# Editing a nanobody against heme oxygenase

The starting design is a nanobody (VHH) that sets all three CDR loops against a helical surface of heme oxygenase, while its framework meets the target's N-terminus. All structures and binding changes described here are computed, not measured.

Target sequence: MIASPALLALREATASAHETLEVQARIEPRLSDHATRAATVAAFYRFHAGLEPLSHPLAAALNAELDASFEPRSRANGIAQDLTILGQRVPPPARPAAPASAGEALGWVYVAEGSMLGGRIIRRRLAAEGRDLDGLGFLDPYGEETGARWRAFMDLLDRACVSGHVTIDQVVKGGIDGFAFAHRTLQPQPQEAAA

Starting design: EVQLVESGGGVVQPGGSLRLSCAASGFTIEGLDLYWYRQAAGIERELIATIDFDDYKRYVDSVKGRFTISRDNSENTMYLQMNSLRAEDTGLYYCARWSHYEGRRMYWGQGTLVTVSS

Here is the predicted structure of the unmutated complex.
């Protein structure tokens, strides 16, 4: 199928929230500045480490049920390695409310995977500006597999909606809630104590 | 200023070819998802071809094998090569883009008219 109705609905429903997150969280400036890089990477760890235990099992179950090709992969371990490079202590995970359905879990995964695709753009821009990339491995977790993994997720999403295992409304709710969680978790912390 | 400007439309006989261009300004097309849509009279806009940020291409069945989407990052331009045109391909053709990072909305061109008639 050339176009996923669920993807189009997700993009439309979450575009404003995503833009607000980018403006208010100021992710790229914070990753560029060594004074704020480690705290920003730590915030990404808290986001992914909180999201994955609640969403990945549901996405994996759908993947197996629908014989699709998107096996969820953890990003939290890679981000912990980035924190070690930056000399930053690994923080406890953030704790969102669990998704109420597998459809909402797919919406969460959309947010997590979409933010990593944006991360590749940030990483490429920083490299083109001649900045060091220490502790920024998490921005490009899939390398050359990125396109294939994104297409596999889109295929799972489409199959799940077409088969009736999830609804577009559930997926959209998950996307909205996932961006709300990202917005709460990724904000600059004015009193974040240095270790 | 973000703009997409389509060109290359015109009148062509069945079986003919046209190449549509979508020139982008105010942003770089590299790394973006890009789309061609068409709209026949009285019908809602139909997505017909996509090229994703990784240059993977997809087509609706009605144009598969006849149309080819491509992009040229050095010219900041996307193309739609249209071969073996049919009367049902007549319509207004739009390009659109989506960004995974900046400008998180669909931006549309103005459209270019393709008329396939004998």
């Amino acid at each position: 199928m050339i176009a996923s109705p669920a993807l189009l609905a997700l993009r439309e429903a979450t575009a404003s929230a995503h833009e607000t997150l980018e403006v208010q969280a100021r992710i790229e400036p914070r990753l560029s500045d060594h004074a704020t890089r480690a705290a920003t990477v730590a915030a990404f760890y808290r986001f992914h480490a909180g999201l994955e235990p609640l969403s990945h099992p549901l996405a994996a179950a759908l993947n197996a049920e629908l014989d699709a090709s998107f096996e969820p992969r953890s990003r939290a371990n890679g981000i912990a390695q980035d924190l070690t490079i930056l000399g930053q202590r690994v923080p406890p995970p953030a704790r969102p409310a669990a998704p109420a359905s597998a459809g909402e879990a797919l919406g969460w995964v959309y947010v997590a995977e979409g933010s990593m695709l944006g991360g590749r753009i940030i990483r490429r821009r920083l490299a083109a500006e001649g900045r060091d990339l220490d502790g920024l491995g998490f921005l490009d977790p899939y390398g050359e597999e990125t396109g294939a993994r994104w297409r596999a997720f889109m295929d799972l999403l489409d199959r799940a909606c077409v088969s009736g295992h999830v609804t577009i409304d559930q997926v959209v709710k998950g996307g909205i809630d996932g961006f709300a969680f990202a917005h709460r978790t990724l904000q600059p912390q004015p009193q974040e104590a240095a270790a | 200023e973000v703009q997409l400007v389509e060109s290359g439309g015109g009148v062509v006989q069945p079986g003919g070819s046209l190449r549509l261009s979508c020139a982008a300004s105010g942003f770089t097309i590299e790394g973006l998802d890009l789309y061609w849509y068409r709209q026949a009279a009285g019908i809602e806009r139909e997505l017909i071809a996509t090229i994703d940020f990784d240059d993977y291409k997809r087509y609706v069945d009605s144009v598969k094998g006849r149309f080819t989407i491509s992009r040229d990052n050095s010219e900041n331009t996307m193309y739609l090569q249209m071969n073996s045109l049919r009367a049902e391909d007549t319509g207004l053709y739009y390009c659109a883009r989506w960004s995974h990072y900046e400008g998180r909305r669909m931006y549309w061109g103005q459209g270019t008219l393709v008329t396939v008639s004998s």

Numbering is sequential along each chain, not by an antibody scheme. CDR1 engages target R11, CDR2 covers target L117, W150 and R151, and CDR3 reaches from target H18 and E22 to I121 and R125. Each round edits the best binder so far, called the reference.

## The target's N-terminus and charged helices

Round 1 makes R58→K in CDR2, where arginine rests against target I2. If the edit goes ahead, the reference is predicted to be matched as a binder, and it stays in place. Lysine keeps that contact and hydrogen-bonds to the backbone of target M1, suggesting that either long, basic side chain serves.

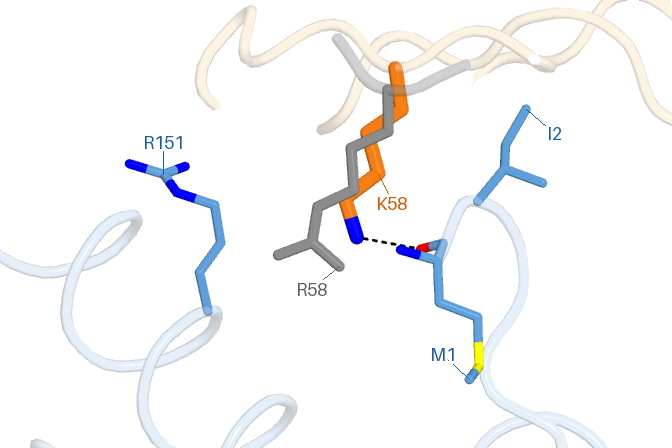
R58→K is shown with target M1, I2 and R151, the old side chain in gray, the new in orange and target residues in blue. The close-ups each come from a single predicted structure, whose polar contacts are dashed; the text goes by what most predictions agree on, which may be fewer bonds.

Round 2 makes R104→N in CDR3, where arginine touches target A15, hydrogen-bonds to H18 and forms a salt bridge with E22. Predicted binding improves, and the variant becomes the reference. Asparagine still lies against target H18, while the backbone of binder E102 gains a hydrogen bond to target E22 and binder Y101 leaves target R125. The loop may settle better without arginine, outweighing the lost salt bridge.

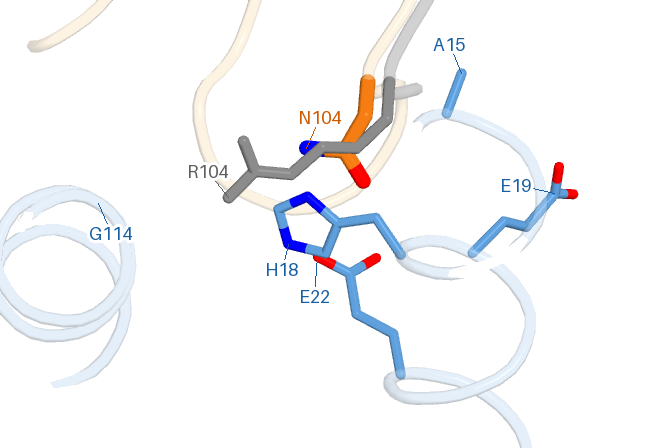
R104→N is shown with target A15, H18, E19 and E22.

Round 3 makes G31→D in CDR1, where glycine only grazes target I121 and R124. The variant is predicted to bind better and is carried forward. Aspartate rests on target I121 and pairs with R124, so the gain plausibly comes from placing a side chain against underused surface.

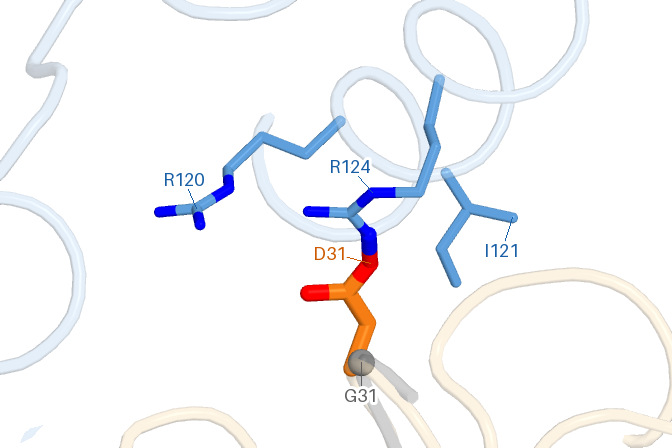
G31→D is shown with target R120, I121 and R124.

## Contacts of CDR2 and CDR3

Round 4 combines T50→Q in CDR2 with Y101→H in CDR3. Threonine touches target I2, while tyrosine lies against target E22, I121 and I122 and hydrogen-bonds to E28. Relative to the reference, the pair sharply lowers predicted affinity. Glutamine keeps target I2, but histidine reaches only G118 and I121, and binder D33, F53 and D54 also lose contacts. The shorter ring may be responsible, though neither edit is tested alone.

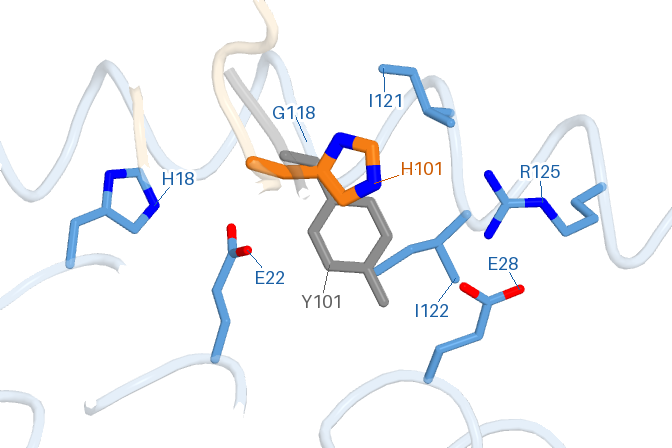
Y101→H is shown with target E22, E28, G118, I121 and I122.

Round 5 combines F53→D in CDR2 with R105→M in CDR3. Phenylalanine sits against target L117, T146, G147 and W150, and arginine forms a salt bridge with target E19. If both edits go ahead, the reference is expected to be much the better binder. Neither new residue can be placed reliably. A charge on a largely nonpolar patch and a lost ion pair could each contribute.

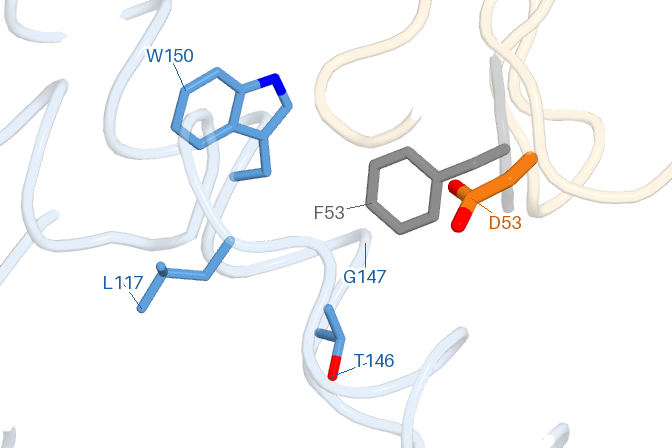
F53→D is shown with target L117, T146, G147 and W150.

Round 6 makes Y59→F in CDR2, where tyrosine brushes target I2. Modelled binding remains comparable, and the reference is unchanged. Phenylalanine is equally peripheral, so the hydroxyl appears to add little.

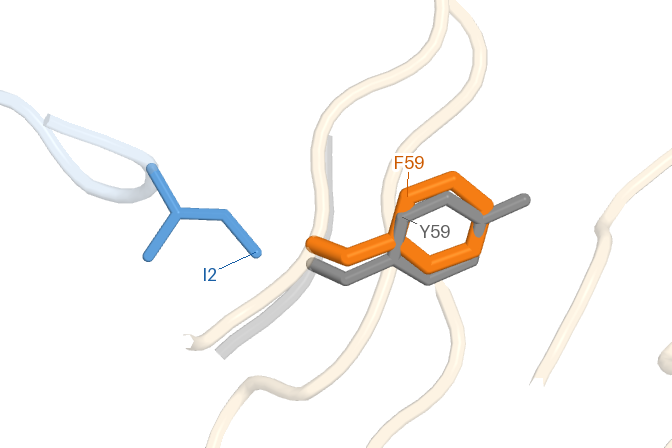
Y59→F is shown with target I2.

Round 7 makes N104→G in CDR3, where asparagine now lies against target H18 and hydrogen-bonds to E22. The variant is predicted to bind worse. Glycine only skims target R11, A15 and H18. A new backbone hydrogen bond from binder H100 to target H18 apparently cannot offset the missing side chain and a possibly looser loop.

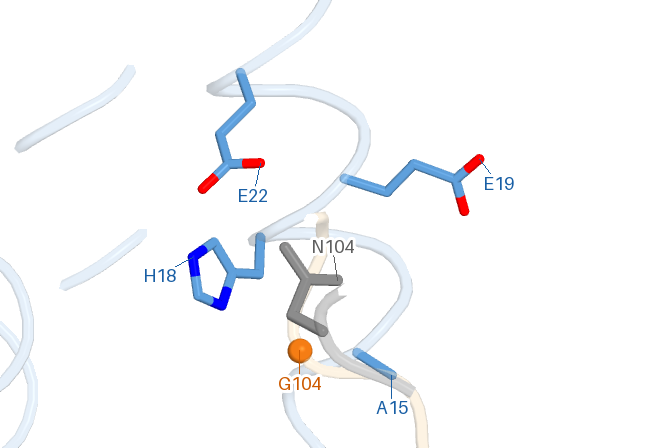
N104→G is shown with target A15, H18, E19 and E22.

## Around target R11 and the I121 helix

Round 8 makes W98→E in CDR3, where tryptophan leans on target R11. Against the reference, the edit lowers predicted affinity. Glutamate forms a salt bridge with target R11, but binder D33 loses its own, and binder F53 and D54 lose target W150 and G147, respectively. The design seems to trade one ion pair for another while giving up a useful ring.

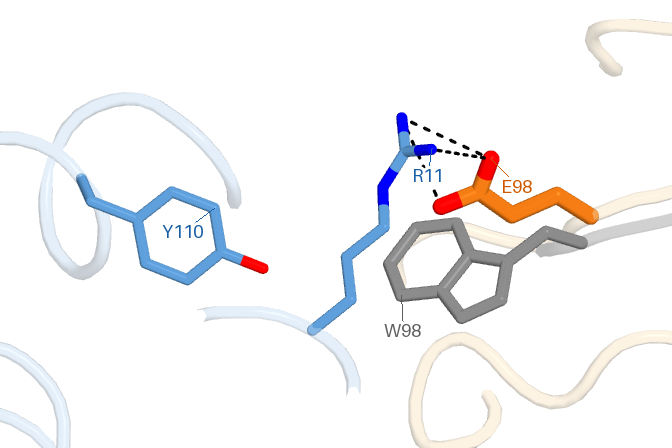
W98→E is shown with target R11 and Y110.

Round 9 makes D31→Y in CDR1, where aspartate touches target I121 and pairs with R124. If this edit goes ahead, the variant is expected to match the reference, so aspartate stays. Tyrosine lies along target R124, suggesting that ring packing can stand in for the charge pair.

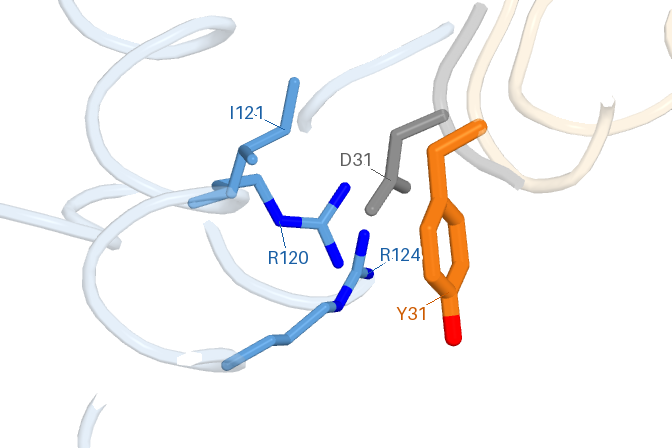
D31→Y is shown with target R120, I121 and R124.

Round 10 makes Y101→L, removing the CDR3 ring that touches target E22, I121 and I122 and hydrogen-bonds to E28. Predicted binding deteriorates. Leucine meets target G118, I121 and I122 and hydrogen-bonds to H18 through its backbone, but reaches neither glutamate. Binder E102 also loses its backbone bond to target E22. Nonpolar contact probably replaces only part of what tyrosine supplies.

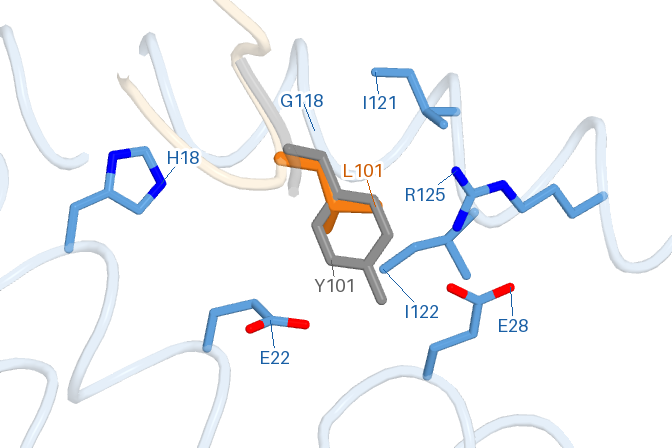
Y101→L is shown with target H18, E22, E28, G118, I121 and I122.

## The binder's aromatic surface and its neighbors

Round 11 combines F53→Y with R105→W, changing the ring against target L117, T146, G147 and W150 and the arginine paired with target E19. The variant is predicted to bind far worse. Tyrosine retains only target G147, hydrogen-bonding to its backbone, and tryptophan scarcely reaches target A15 and E19. Among other shifts, binder D33 loses its salt bridge to target R11. The hydroxyl may draw the ring off its patch, but the effects of the edits cannot be separated.

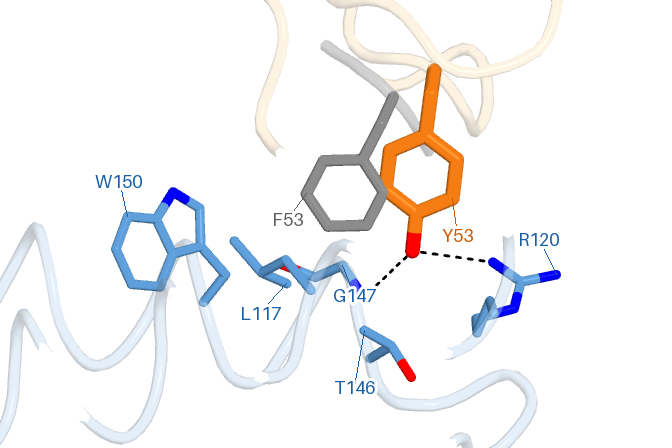
F53→Y is shown with target L117, T146, G147 and W150.

Round 12 makes Y35→D in CDR1, where tyrosine hydrogen-bonds to target R11. With the reference as baseline, the edit greatly lowers computed affinity. Aspartate finds no stable partner, and binder F53, D54 and R58 lose contacts too. Despite its complementary charge, it is probably too short to reach the target's arginine.

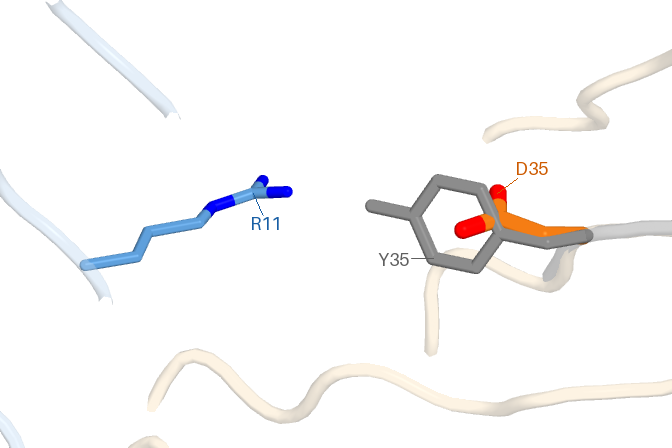
Y35→D is shown with target R11.

Round 13 makes H100→Q in CDR3, where histidine rests on target L117 and W150. If the edit goes ahead, the reference is predicted to remain the better binder by far. Glutamine turns to target H18, Y110 and G114 and gains hydrogen bonds, while binder Y101 loses target I121. The new polar contacts seem a poor exchange for ring packing.

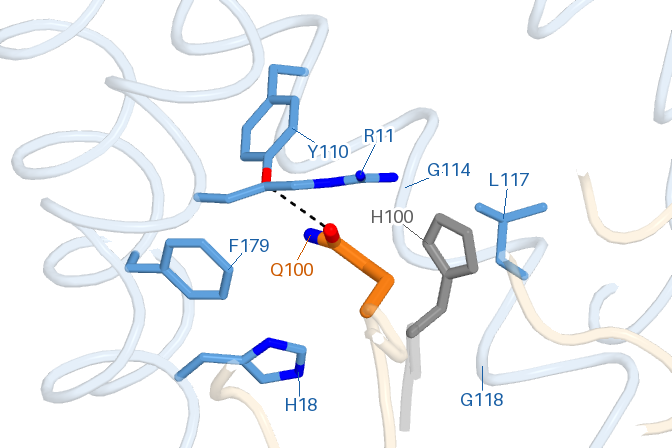
H100→Q is shown with target H18, Y110, G114 and L117.

Round 14 makes Y101→W, again replacing the tyrosine that spans target E22, E28, I121 and I122. Modelled binding deteriorates steeply. Tryptophan touches only target G118 and I121, with no hydrogen bond to E28. Because smaller replacements also fare worse, tyrosine's shape and hydroxyl likely matter more than bulk.

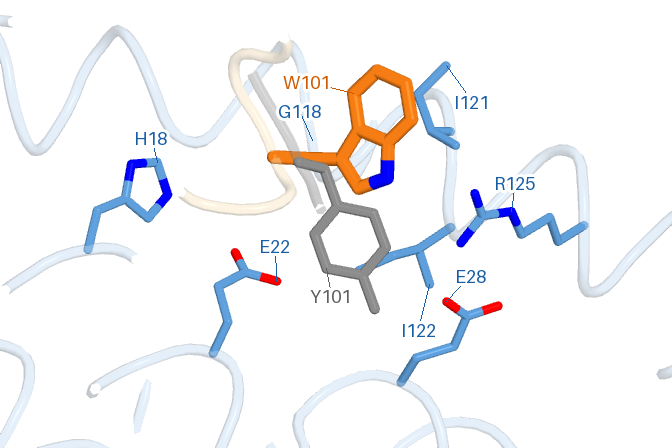
Y101→W is shown with target E22, E28, G118, I121 and I122.

Round 15 combines D54→S in CDR2 with W98→Y in CDR3. Aspartate touches target G147 and forms a salt bridge with R151, while tryptophan leans on target R11. The variant is predicted to bind better and becomes the reference. Serine hydrogen-bonds to target R151, and tyrosine, unlike the earlier glutamate, keeps a ring against target R11. These contacts do not clearly explain the gain, and neither edit can be credited alone.

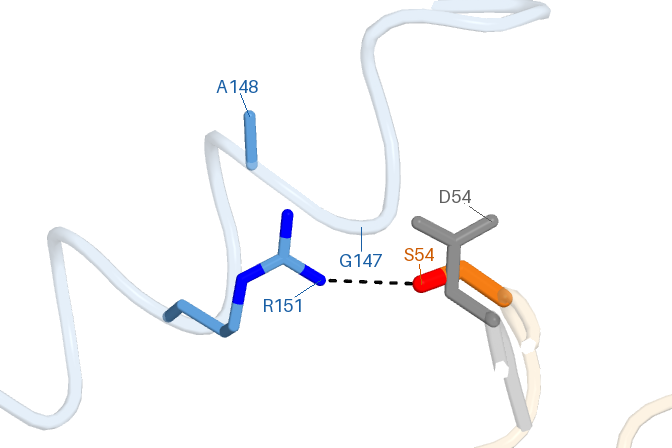
D54→S is shown with target G147, A148 and R151.

Round 16 makes F53→H at the CDR2 contact with target L117, T146, G147 and W150. Compared with the reference, the edit lowers predicted affinity by a wide margin. The position of histidine is uncertain, so no contacts can be assigned. This single edit suggests that the patch prefers a nonpolar ring, consistent with the paired variants carrying aspartate or tyrosine here.

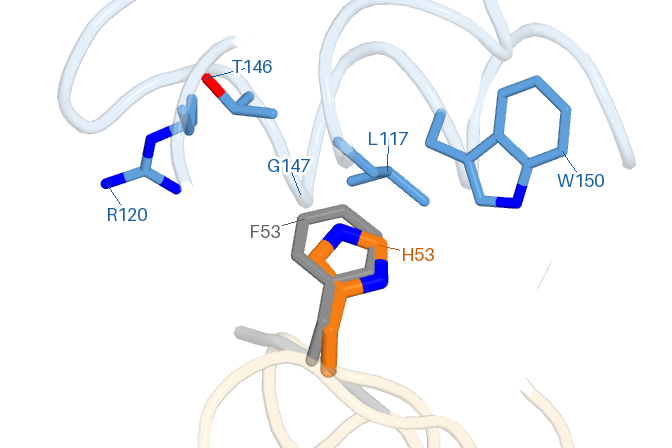
F53→H is shown with target L117, T146, G147 and W150.

Round 17 combines R58→K with N104→W. Arginine now hydrogen-bonds to the backbone of target M1, touches I2 and sits near the like-charged R151, while asparagine hydrogen-bonds to target H18. If both edits go ahead, the reference is expected to be matched, and it is retained. Lysine only grazes target M1, whereas tryptophan keeps the bond to target H18 and spreads onto E19 and E22. Contacts lost by binder E30, D31 and Y101 may cancel that added surface.

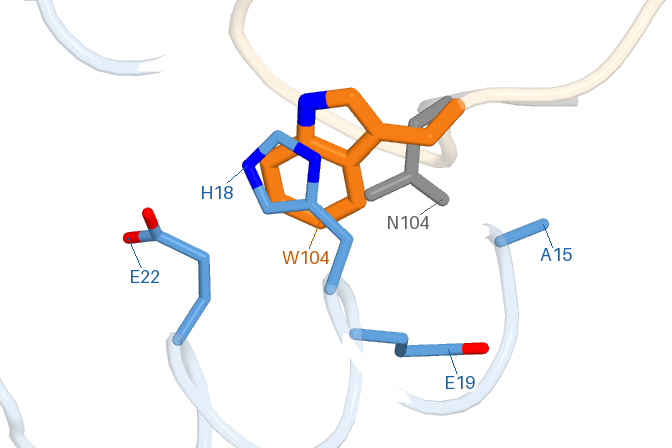
N104→W is shown with target A15, H18, E19 and E22.

## The whole interface

The best design carries G31→D, D54→S, W98→Y and R104→N. It is predicted to bind far better than the starting design, with moderate confidence in the modelled interface.

Final design: EVQLVESGGGVVQPGGSLRLSCAASGFTIEDLDLYWYRQAAGIERELIATIDFSDYKRYVDSVKGRFTISRDNSENTMYLQMNSLRAEDTGLYYCARYSHYEGNRMYWGQGTLVTVSS

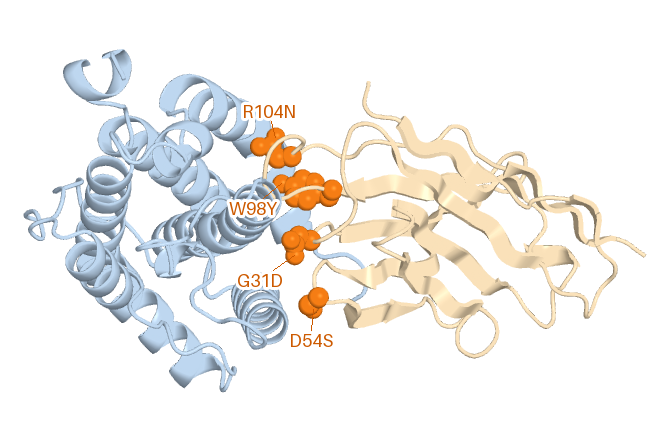
The final complex is shown with the target in pale blue, the binder in pale orange and side chains that differ from the start as orange spheres.

The predictions favor a binder built around well-fitted rings: nonpolar F53 on the target's L117 and W150 patch, H100 against target L117, Y101 spanning target I121 and E28, and Y35 reaching target R11. Every variant that replaces one of these is predicted to bind worse, even with another aromatic residue.

Around that core, the predictions favor a ring at binder position 98, aspartate or tyrosine at 31 to meet target R124, and a neutral side chain such as asparagine at 104 against target H18. Serine at binder position 54 is supported only together with tyrosine at 98, while positions 58 and 59 tolerate conservative changes. The predictions disfavor glycine at binder positions 31 and 104, arginine at 104, polar groups at 53, and acids in place of the rings at 35 and 98, even with a target arginine nearby.